Student: The target is a bacterial NlpC/P60 domain-containing protein: MWGGNSAKGCDCSGFVQTVYKANGIQLPRDARQQALKGKQIIPADDFSNVEPGDLLFFGTGNRITHVGLSLGGYRFIHQDSEVRLSSFDEHDPDFSAYRKRTFKRIQRILK

The starting antibody Fv, numbered sequentially along each chain, is: VH: EVQLVESGGGLMRPGGSLKLSCAASGFTSSNYNDSWVRQTPEKRLEWVAYIDVFDVFIYYADTEKGRFTISRDNAKNTLYLQLSSLKIEDTAMYYCVRTYMRGGRVEYWGQGTSVTVSS VL: DIKMTQSPSSMYASLGERVTFTCKASQDVKDFLSWFQQRPGKSPKTLIYRASNLADGVPSRFSGSGSGQDYSLTISSLEYEDMGVYFCLQHYELLYTFGGGTKLELK

In silico complex, binder last:
């Protein structure tokens, strides 16, 4: 499990790649390359235009280091040591202050 | 009880600079988008600058591009607008607006701070 | 930018009258449309969000309707405190834009 994969299987971008492959769509292996695919989404104030399947990218400075898969709105699923649910909403039990602080970009692959 | 208080307005000459502040108090969540909105002497409302909850999406009106800078100090719970290269048409009441997105859309408005630009 | 057009620019109405304000967007704004009231000397206050939802603390005599490009605000029975200017706002697409406002004056 070397080369960016977790000890439990695959890393964040590999997780996304696997999900999209199961739906007949090929994505790059690396999160930085995934961040260049599809159409950039500018979220509405309430994230109401963020749809299930949209890719959420995270990082520090100008560097993308992590990717998750939106469940619509503020909630998303990602591989982060394990597959987990997270949210940008402080009132959700799965709120992640770290992911809120490091959020960078949204890309829509699905038409 | 939530409150937004703007300050830093004043009378300026064309080409001058000002820094507006908006002190927020009573807010228990950090899940806000913040904006500056101005009302001209003709009573038109104009969205001037926007900063999202993530500090990622920052937008300015085309007429203000390159002259104004929105910023936020979350530790001090304070929103800023740096106005530079002021023009007479920048004369307005400047409001800070905080938008909360839980259970609906709620805009909290300050009372405004006045900026007058005249020669 | 999405242009928001409000008509009329001003109106007179009597207490108890039904009053309707209209707002037209230059494109479909997908119900991301809010209505604001500005009383004389005060900051704007949200009345309606997402085209038809009444904001907290707003009297039930206010209602919003419409879709696509055409939206309306209705006061079912005008009261003295309803004097002021009414603005629509699209928040579908940054930069967000206001309509020009409709001034309501009581007879």
């Amino acid at each position: 499990m070397w080369g960016g994969n977790s000890a439990k299987g695959c890393d964040c971008s590999g997780f996304v790649q696997t999900v999209y492959k199961a739906n007949g769509i090929q994505l790059p292996r690396d999160a930085r390359q995934q961040a260049l695919k599809g159409k950039q989404i500018i979220p509405a104030d309430d994230f109401s235009n963020v749809e299930p399947g949209d890719l959420l990218f995270f990082g520090t400075g100008n560097r993308i280091t992590h990717v998750g898969l939106s469940l619509g709105g503020y909630r998303f699923i990602h591989q982060d040591s394990e597959v987990r649910l997270s949210s940008f909403d402080e009132h959700d039990p799965d709120f992640s202050a770290y992911r809120k602080r490091t959020f960078k970009r949204i890309q829509r692959i699905l038409k | 009880e939530v409150q937004l208080v703007e300050s830093g307005g004043g009378l300026m000459r064309p080409g001058g600079s000002l820094k507006l502040s908006c002190a927020a108090s009573g807010f228990t969540s950090s899940n806000y988008n913040d904006s500056w909105v101005r009302q001209t002497p003709e009573k038109r409302l104009e969205w001037v600058a926007y900063i999202d909850v993530f500090d990622v999406f920052i937008y300015y009106a085309d007429t203000e591009k390159g002259r104004f800078t929105i910023s936020r100090d979350n530790a001090k719970n304070t929103l800023y607008l740096q106005l530079s290269s002021l023009k007479i048409e920048d004369t307005a009441m400047y409001y800070c607006v905080r938008t909360y997105m839980r259970g609906g859309r709620v805009e909290y408005w300050g009372q405004g701070t006045s900026v007058t630009v005249s020669s | 930018d999405i242009k928001m057009t409000q008509s009329p620019s001003s109106m007179y109405a009597s207490l108890g009258e039904r009053v309707t304000f209209t707002c037209k967007a230059s494109q479909d704004v997908k119900d991301f449309l809010s209505w604001f009231q500005q009383r004389p000397g005060k900051s704007p206050k949200t009345l309606i969000y997402r085209a038809s939802n009444l904001a907290d603390g707003v009297p039930s005599r206010f209602s919003g309707s419409g879709s696509g490009q055409d939206y309306s605000l209705t006061i079912s029975s005008l009261e003295y405190e309803d004097m002021g200017v009414y603005f629509c706002l699209q928040h579908y697409e940054l930069l967000y834009t206001f309509g020009g406002g409709t001034k309501l004056e009581l007879k």

Tutor: All structures and binding effects discussed here come from computed predictions rather than measurements.

Student: VH N31, in CDR-H1, only grazes target F88, D89, E90 and K100. What happens to affinity with VH N31->Y?

Tutor: Predicted affinity falls, and the variant has no reliable pose. A bulky ring may be hard to accommodate there. The starting sequence remains the working design.

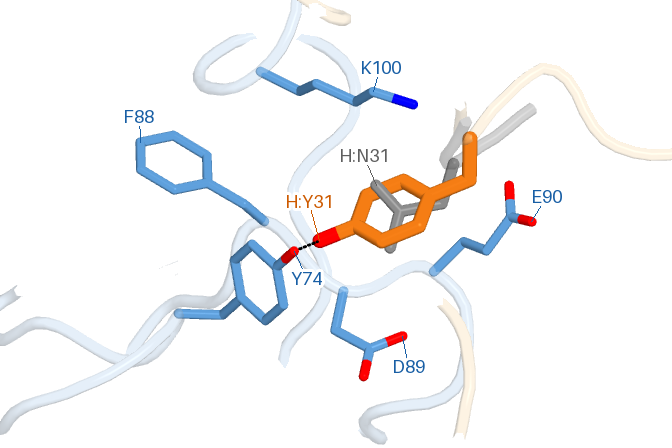
VH N31->Y near target F88, D89, E90 and K100, with the old side chain gray, the new one orange and target residues blue. The close-ups each come from a single predicted structure, whose polar contacts are dashed; only those that persist from model to model count as bonds in the text.

Student: VH F57 in CDR-H2 rests against target I42, P43 and F103, while VL Y96 in CDR-L3 hydrogen-bonds to target D45. Do VH F57->Y and VL Y96->T make the binder less effective?

Tutor: Yes, it is predicted to be far less effective, with no dependable pose. A hydroxyl may sit poorly among nonpolar residues, or threonine may fall short of D45; the pair doesn't tell us which.

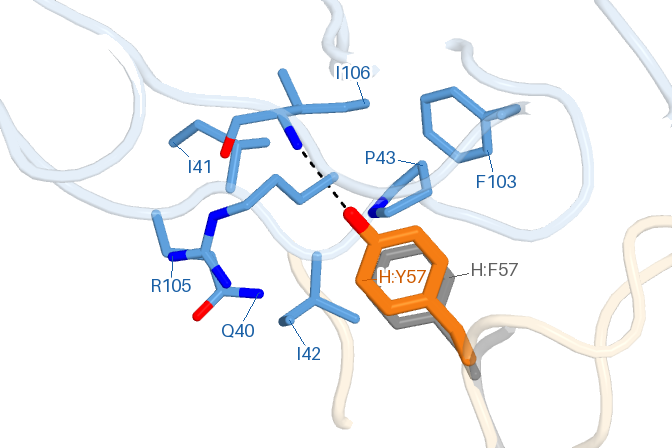
VH F57->Y beside target I42, P43 and F103.

Student: VH R102, in CDR-H3, lies against target H91 and hydrogen-bonds to it. Does the VH R102->G variant bind less well?

Tutor: Yes, less well in the model, and its placement is uncertain. Glycine removes the side chain and probably loosens the loop too.

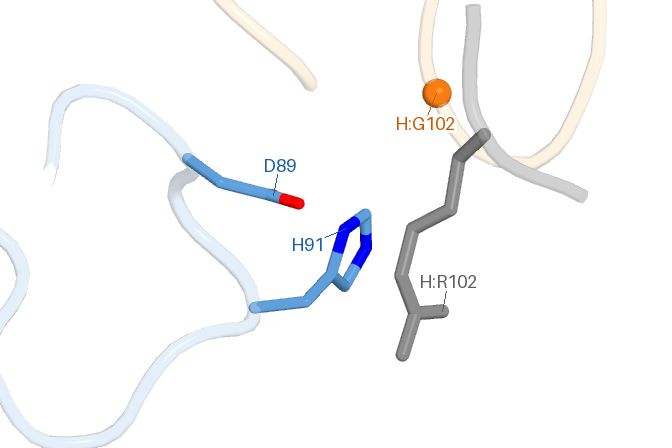
VH R102->G near target D89 and H91.

Student: VH F54, in CDR-H2, nestles among target F47, F88, K100 and F103. In short, what is the expected effect of VH F54->R?

Tutor: It is expected to diminish binding greatly, and no trustworthy pose emerges. The likely problem is a positive charge placed among three phenylalanines and next to a lysine.

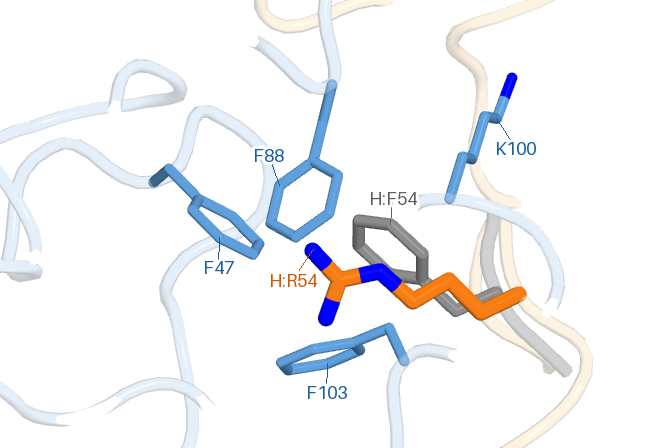
VH F54->R, laid onto the earlier design's pose, with target F47, F88, K100 and F103.

Student: VH T99, in CDR-H3, just brushes target D45. How does affinity respond to VH T99->R?

Tutor: Predicted affinity rises sharply, and this becomes the working design. The arginine lies against D45 and forms a salt bridge, probably because it has the reach and charge that threonine lacks. Hydrogen bonds also shift: VH N31 gains one to target E90, VH Y100 to target H91 and the VH M101 backbone to target Y74, while VH S30 loses its bonds to target E90 and K100.

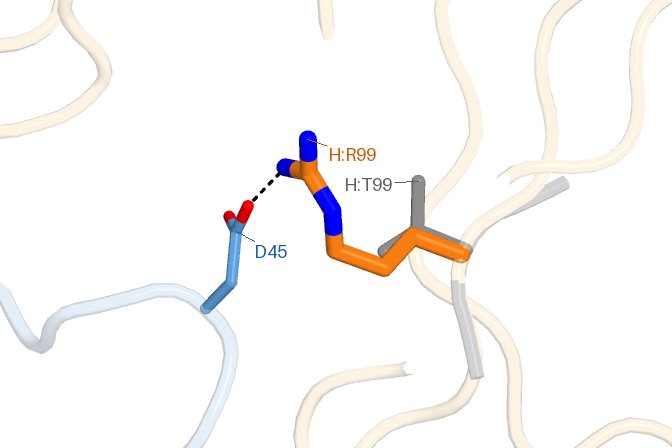
VH T99->R beside target D45.

Student: VH N31 now hydrogen-bonds to target E90 and K100. Does VH N31->G make the binder less effective?

Tutor: No, it is predicted to be about equally effective, so the working design stays. Glycine scarcely meets K100, but VH S30 resumes bonding to E90 and K100, which may compensate. This position seems to tolerate losing a side chain better than gaining a large one.

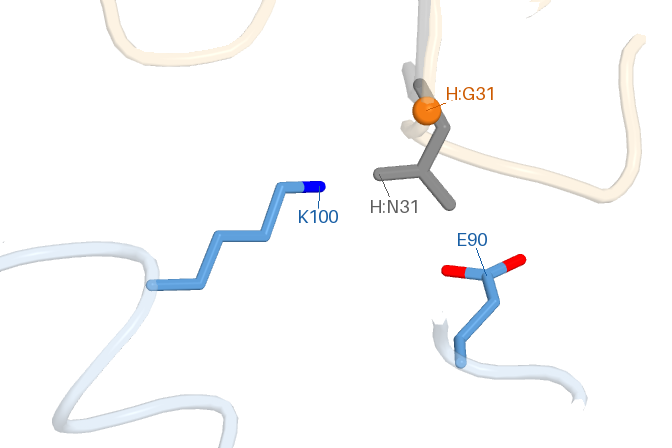
VH N31->G with target E90 and K100.

Student: In CDR-H2, VH Y50 hydrogen-bonds to target D45, and VH F54 sits in the target's phenylalanine cluster. With VH Y50->N and VH F54->W, does the variant bind less well?

Tutor: Yes, far less well by prediction, with no settled pose. Asparagine may be too short to reach D45, or tryptophan too large for the cluster, or both.

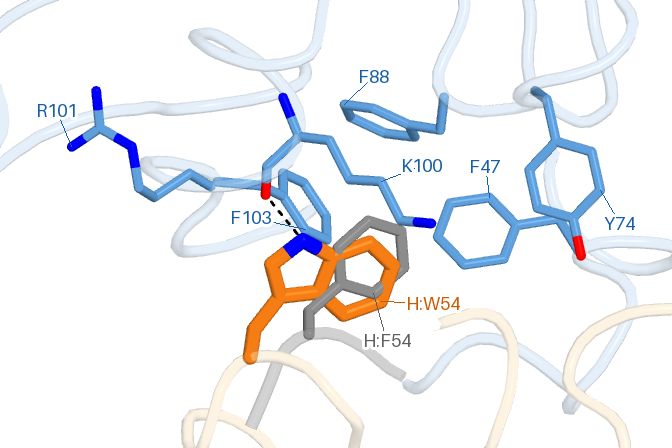
VH F54->W among target F47, F88, K100 and F103.

Student: VH F57 covers target I42, P43 and F103, and VL R50 in CDR-L2 forms a salt bridge with target D46. What should I expect from VH F57->S with VL R50->G?

Tutor: Expect much weaker binding; the model cannot place this variant reliably. It gives up both a nonpolar surface and a charge partner, and either loss could matter.

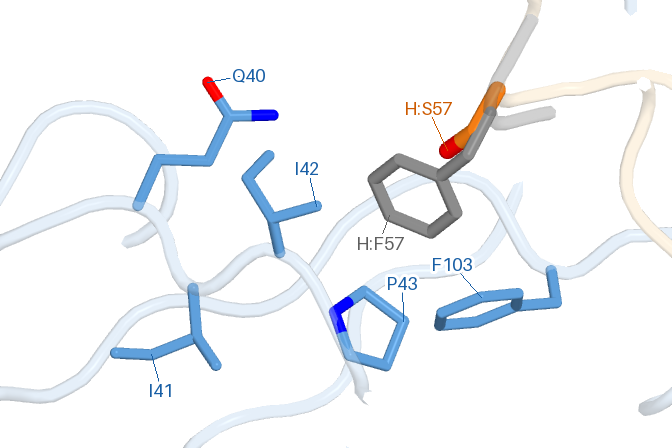
VH F57->S, laid onto the earlier design's pose, with target I42, P43 and F103.

Student: VH F57 has those same contacts, and VH Y100 in CDR-H3 leans on target H91 and hydrogen-bonds to it. What happens to affinity with VH F57->L and VH Y100->N?

Tutor: Predicted affinity falls steeply, and the pose is uncertain. Both substitutions replace a broad ring with something smaller, which plausibly leaves less surface against the target.

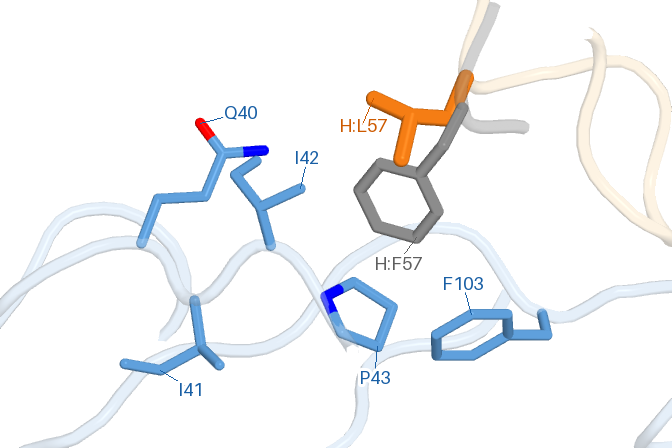
VH F57->L, laid onto the earlier design's pose, near target I42, P43 and F103.

Student: Take VH N31, bonded to target E90 and K100, together with VH F57 on its nonpolar patch. Do VH N31->Y and VH F57->L render the binder less effective?

Tutor: Yes, far less effective in the prediction. Tyrosine lies against target E90, F95 and K100 but lacks asparagine's hydrogen bonds. Leucine keeps only I42, and nearby VH V56 and VH Y59 lose contact with target F103 and I42, respectively. Thinner packing may contribute, but the tyrosine was already unfavorable alone, so leucine's share is unclear.

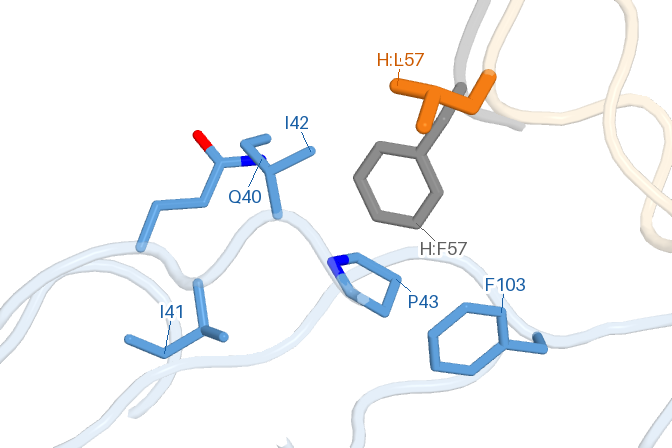
VH F57->L with target I42, P43 and F103.

Student: VH Y50 hydrogen-bonds to target D45, and VH Y100 to target H91. Does a variant with VH Y50->F and VH Y100->V bind less well?

Tutor: Yes, it is modelled to bind much less well, without a dependable pose. Both hydroxyls disappear, along with one ring. Lost hydrogen bonding is a plausible cause, though the two effects can't be separated.

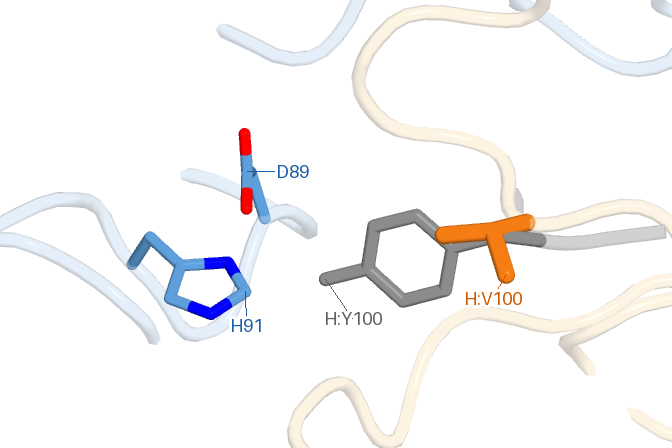
VH Y100->V near target D89 and H91.

Student: Neither VH D52 in CDR-H2 nor VH E107 in CDR-H3 has a steady target contact. Briefly, what is expected of VH D52->N with VH E107->Q?

Tutor: The pair is expected to diminish binding. Asparagine only skims target P43, and glutamine makes no lasting contact. Elsewhere, some packing is gained, while VH Y100 stops resting on target H91 and VH M101 leaves target F88. The original acids might help shape the loops, but the contacts give no clear explanation.

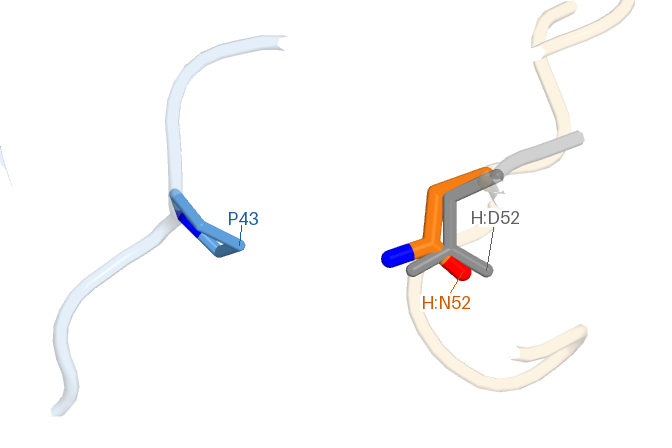
VH D52->N near target P43.

Student: VL E93, in CDR-L3, has no stable contact with the target either. What does VL E93->W do to affinity?

Tutor: Predicted affinity rises, and the substitution joins the working design. Tryptophan makes no steady contact, so the contacts don't explain the gain. Removing a negative charge might help against this acidic site, although removing two in the previous variant did not.

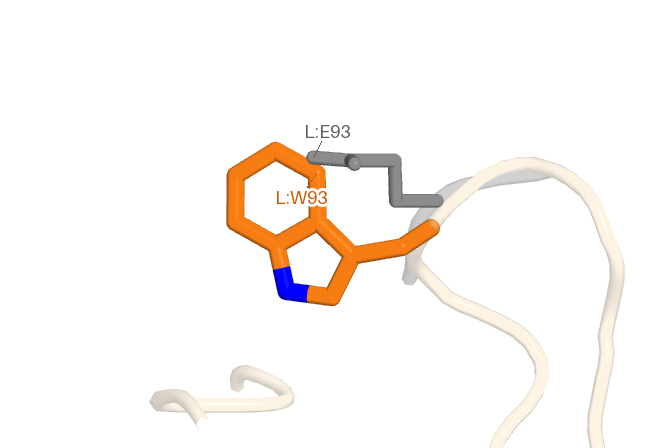
VL E93->W, with no target residue close enough to be drawn.

Student: In CDR-H2, VH V53 lightly touches target K100, and VH V56 presses against target F103 and K104. Do VH V53->S and VH V56->G make the binder less effective?

Tutor: Yes, predicted binding is far weaker and the pose unreliable. Losing both valines may strip away nonpolar contact or unsettle the loop that presents VH F54 and VH F57.

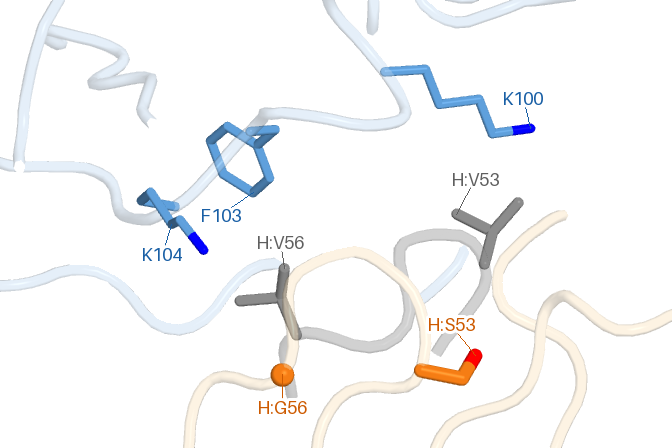
VH V53->S and VH V56->G with target K100, F103 and K104.

Student: By now VH R102 lies against target Y74 and D89, with salt bridges to target D89 and D92. Does the VH R102->K variant bind less well?

Tutor: No, about as well in the model, and the working design keeps arginine. Lysine retains the Y74 contact and the D89 bridge, though not the one to D92. Given the earlier glycine result, a long, positive side chain seems to be what counts.

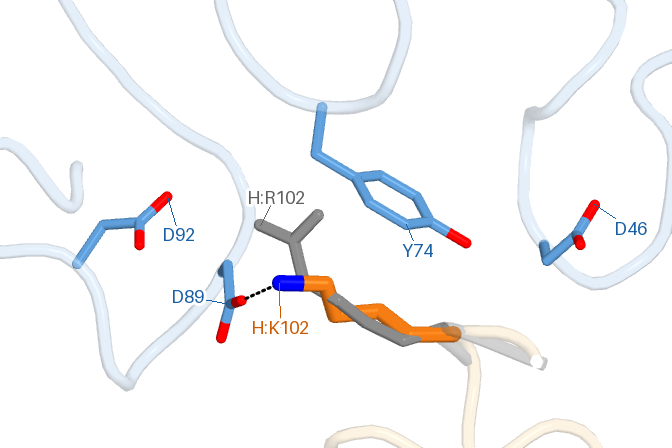
VH R102->K with target Y74, D89 and D92.

Student: VH G103 in CDR-H3 hardly reaches target D46, and VL F32 in CDR-L1 rests on target A44. What is the expected effect of VH G103->R with VL F32->H?

Tutor: They are expected to enhance binding, and both enter the working design. Both new side chains lie against D46, and histidine hydrogen-bonds to it and to target S48. VL Y92 also gains contact with target N49, while VH R102 loses its bridge to target D92. Polar partners probably suit this acidic loop, but neither substitution can take the credit alone.

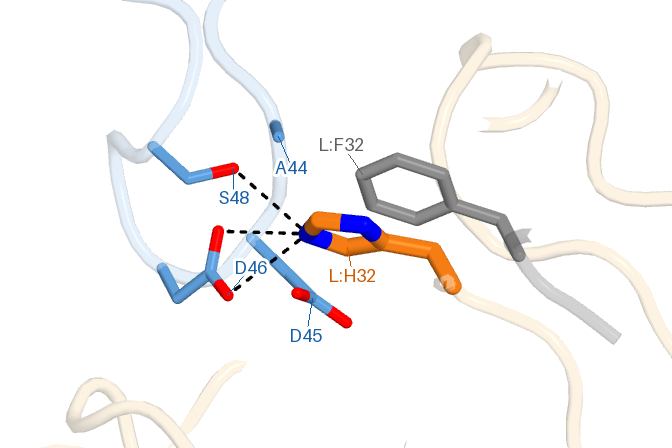
VL F32->H beside target A44, D45, D46 and S48.

Student: VH F54 still sits among target F47, F88, K100 and F103. What happens to affinity with VH F54->Q?

Tutor: Predicted affinity drops sharply, leaving no reliable pose. Neutral glutamine is disfavored just as arginine was, which suggests that losing the nonpolar ring is costly even without an added charge.

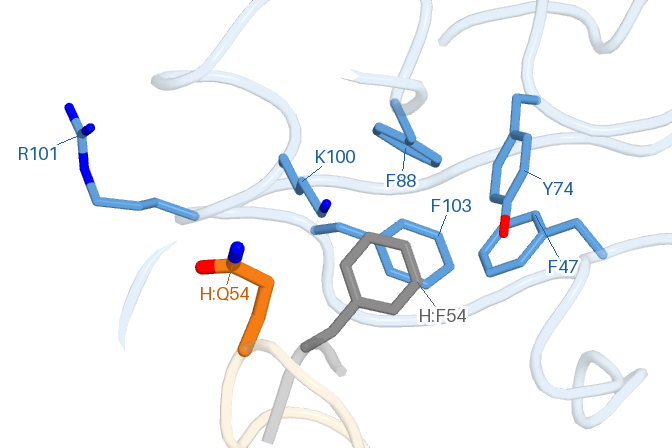
VH F54->Q among target F47, F88, K100 and F103.

Student: VH Y59, in CDR-H2, touches target I42. Does VH Y59->S render the binder less effective?

Tutor: No, it is predicted to be about equally effective, and the working design is unchanged. Serine loses the contact, while VH R102 gains a hydrogen bond to target H91. The tyrosine may be dispensable because VH F57 also covers I42.

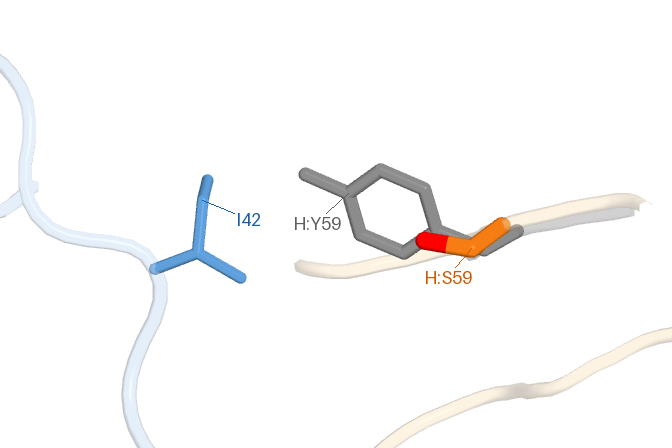
VH Y59->S near target I42.

Student: Which design is best overall?

Tutor: The one carrying VH T99->R, VH G103->R, VL F32->H and VL E93->W. It has a confidently modelled interface and is predicted to bind far better than the start: VH: EVQLVESGGGLMRPGGSLKLSCAASGFTSSNYNDSWVRQTPEKRLEWVAYIDVFDVFIYYADTEKGRFTISRDNAKNTLYLQLSSLKIEDTAMYYCVRRYMRRGRVEYWGQGTSVTVSS VL: DIKMTQSPSSMYASLGERVTFTCKASQDVKDHLSWFQQRPGKSPKTLIYRASNLADGVPSRFSGSGSGQDYSLTISSLEYEDMGVYFCLQHYWLLYTFGGGTKLELK

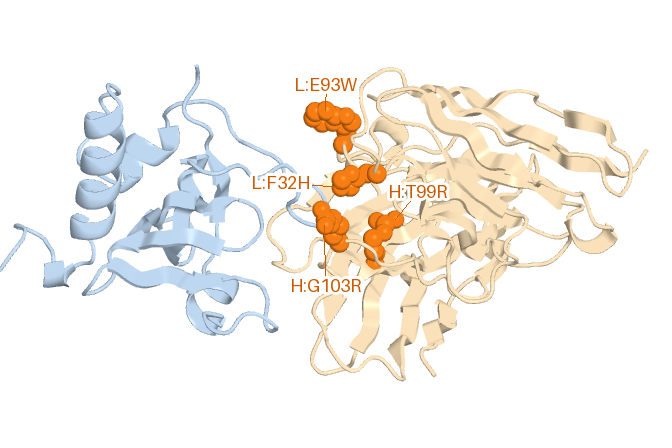
The whole final complex, with the target pale blue, the binder pale orange and side chains that differ from the start as orange spheres.

Student: So what does this target want from a binder?

Tutor: The predictions favor nonpolar packing by CDR-H2. That means phenylalanine at VH 54 against target F47, F88 and F103, and probably VH F57 and VH V56 beside it, though those two were only changed in pairs.

At target D45 and D46, they favor positive or hydrogen-bonding partners, most clearly VH R99, and also VH R103 with VL H32. Around target D89 and H91, they favor arginine or lysine at VH 102, and probably tyrosine at VH 100. VL W93 is favored for reasons that remain unclear.

They argue against polar replacements for VH F54, tyrosine at VH 31, glycine at VH 102 and neutralizing VH D52 and VH E107 together. Variants lacking VH Y50 also fare poorly, though always with a second substitution. Smaller residues appear tolerated at VH 31 and VH 59.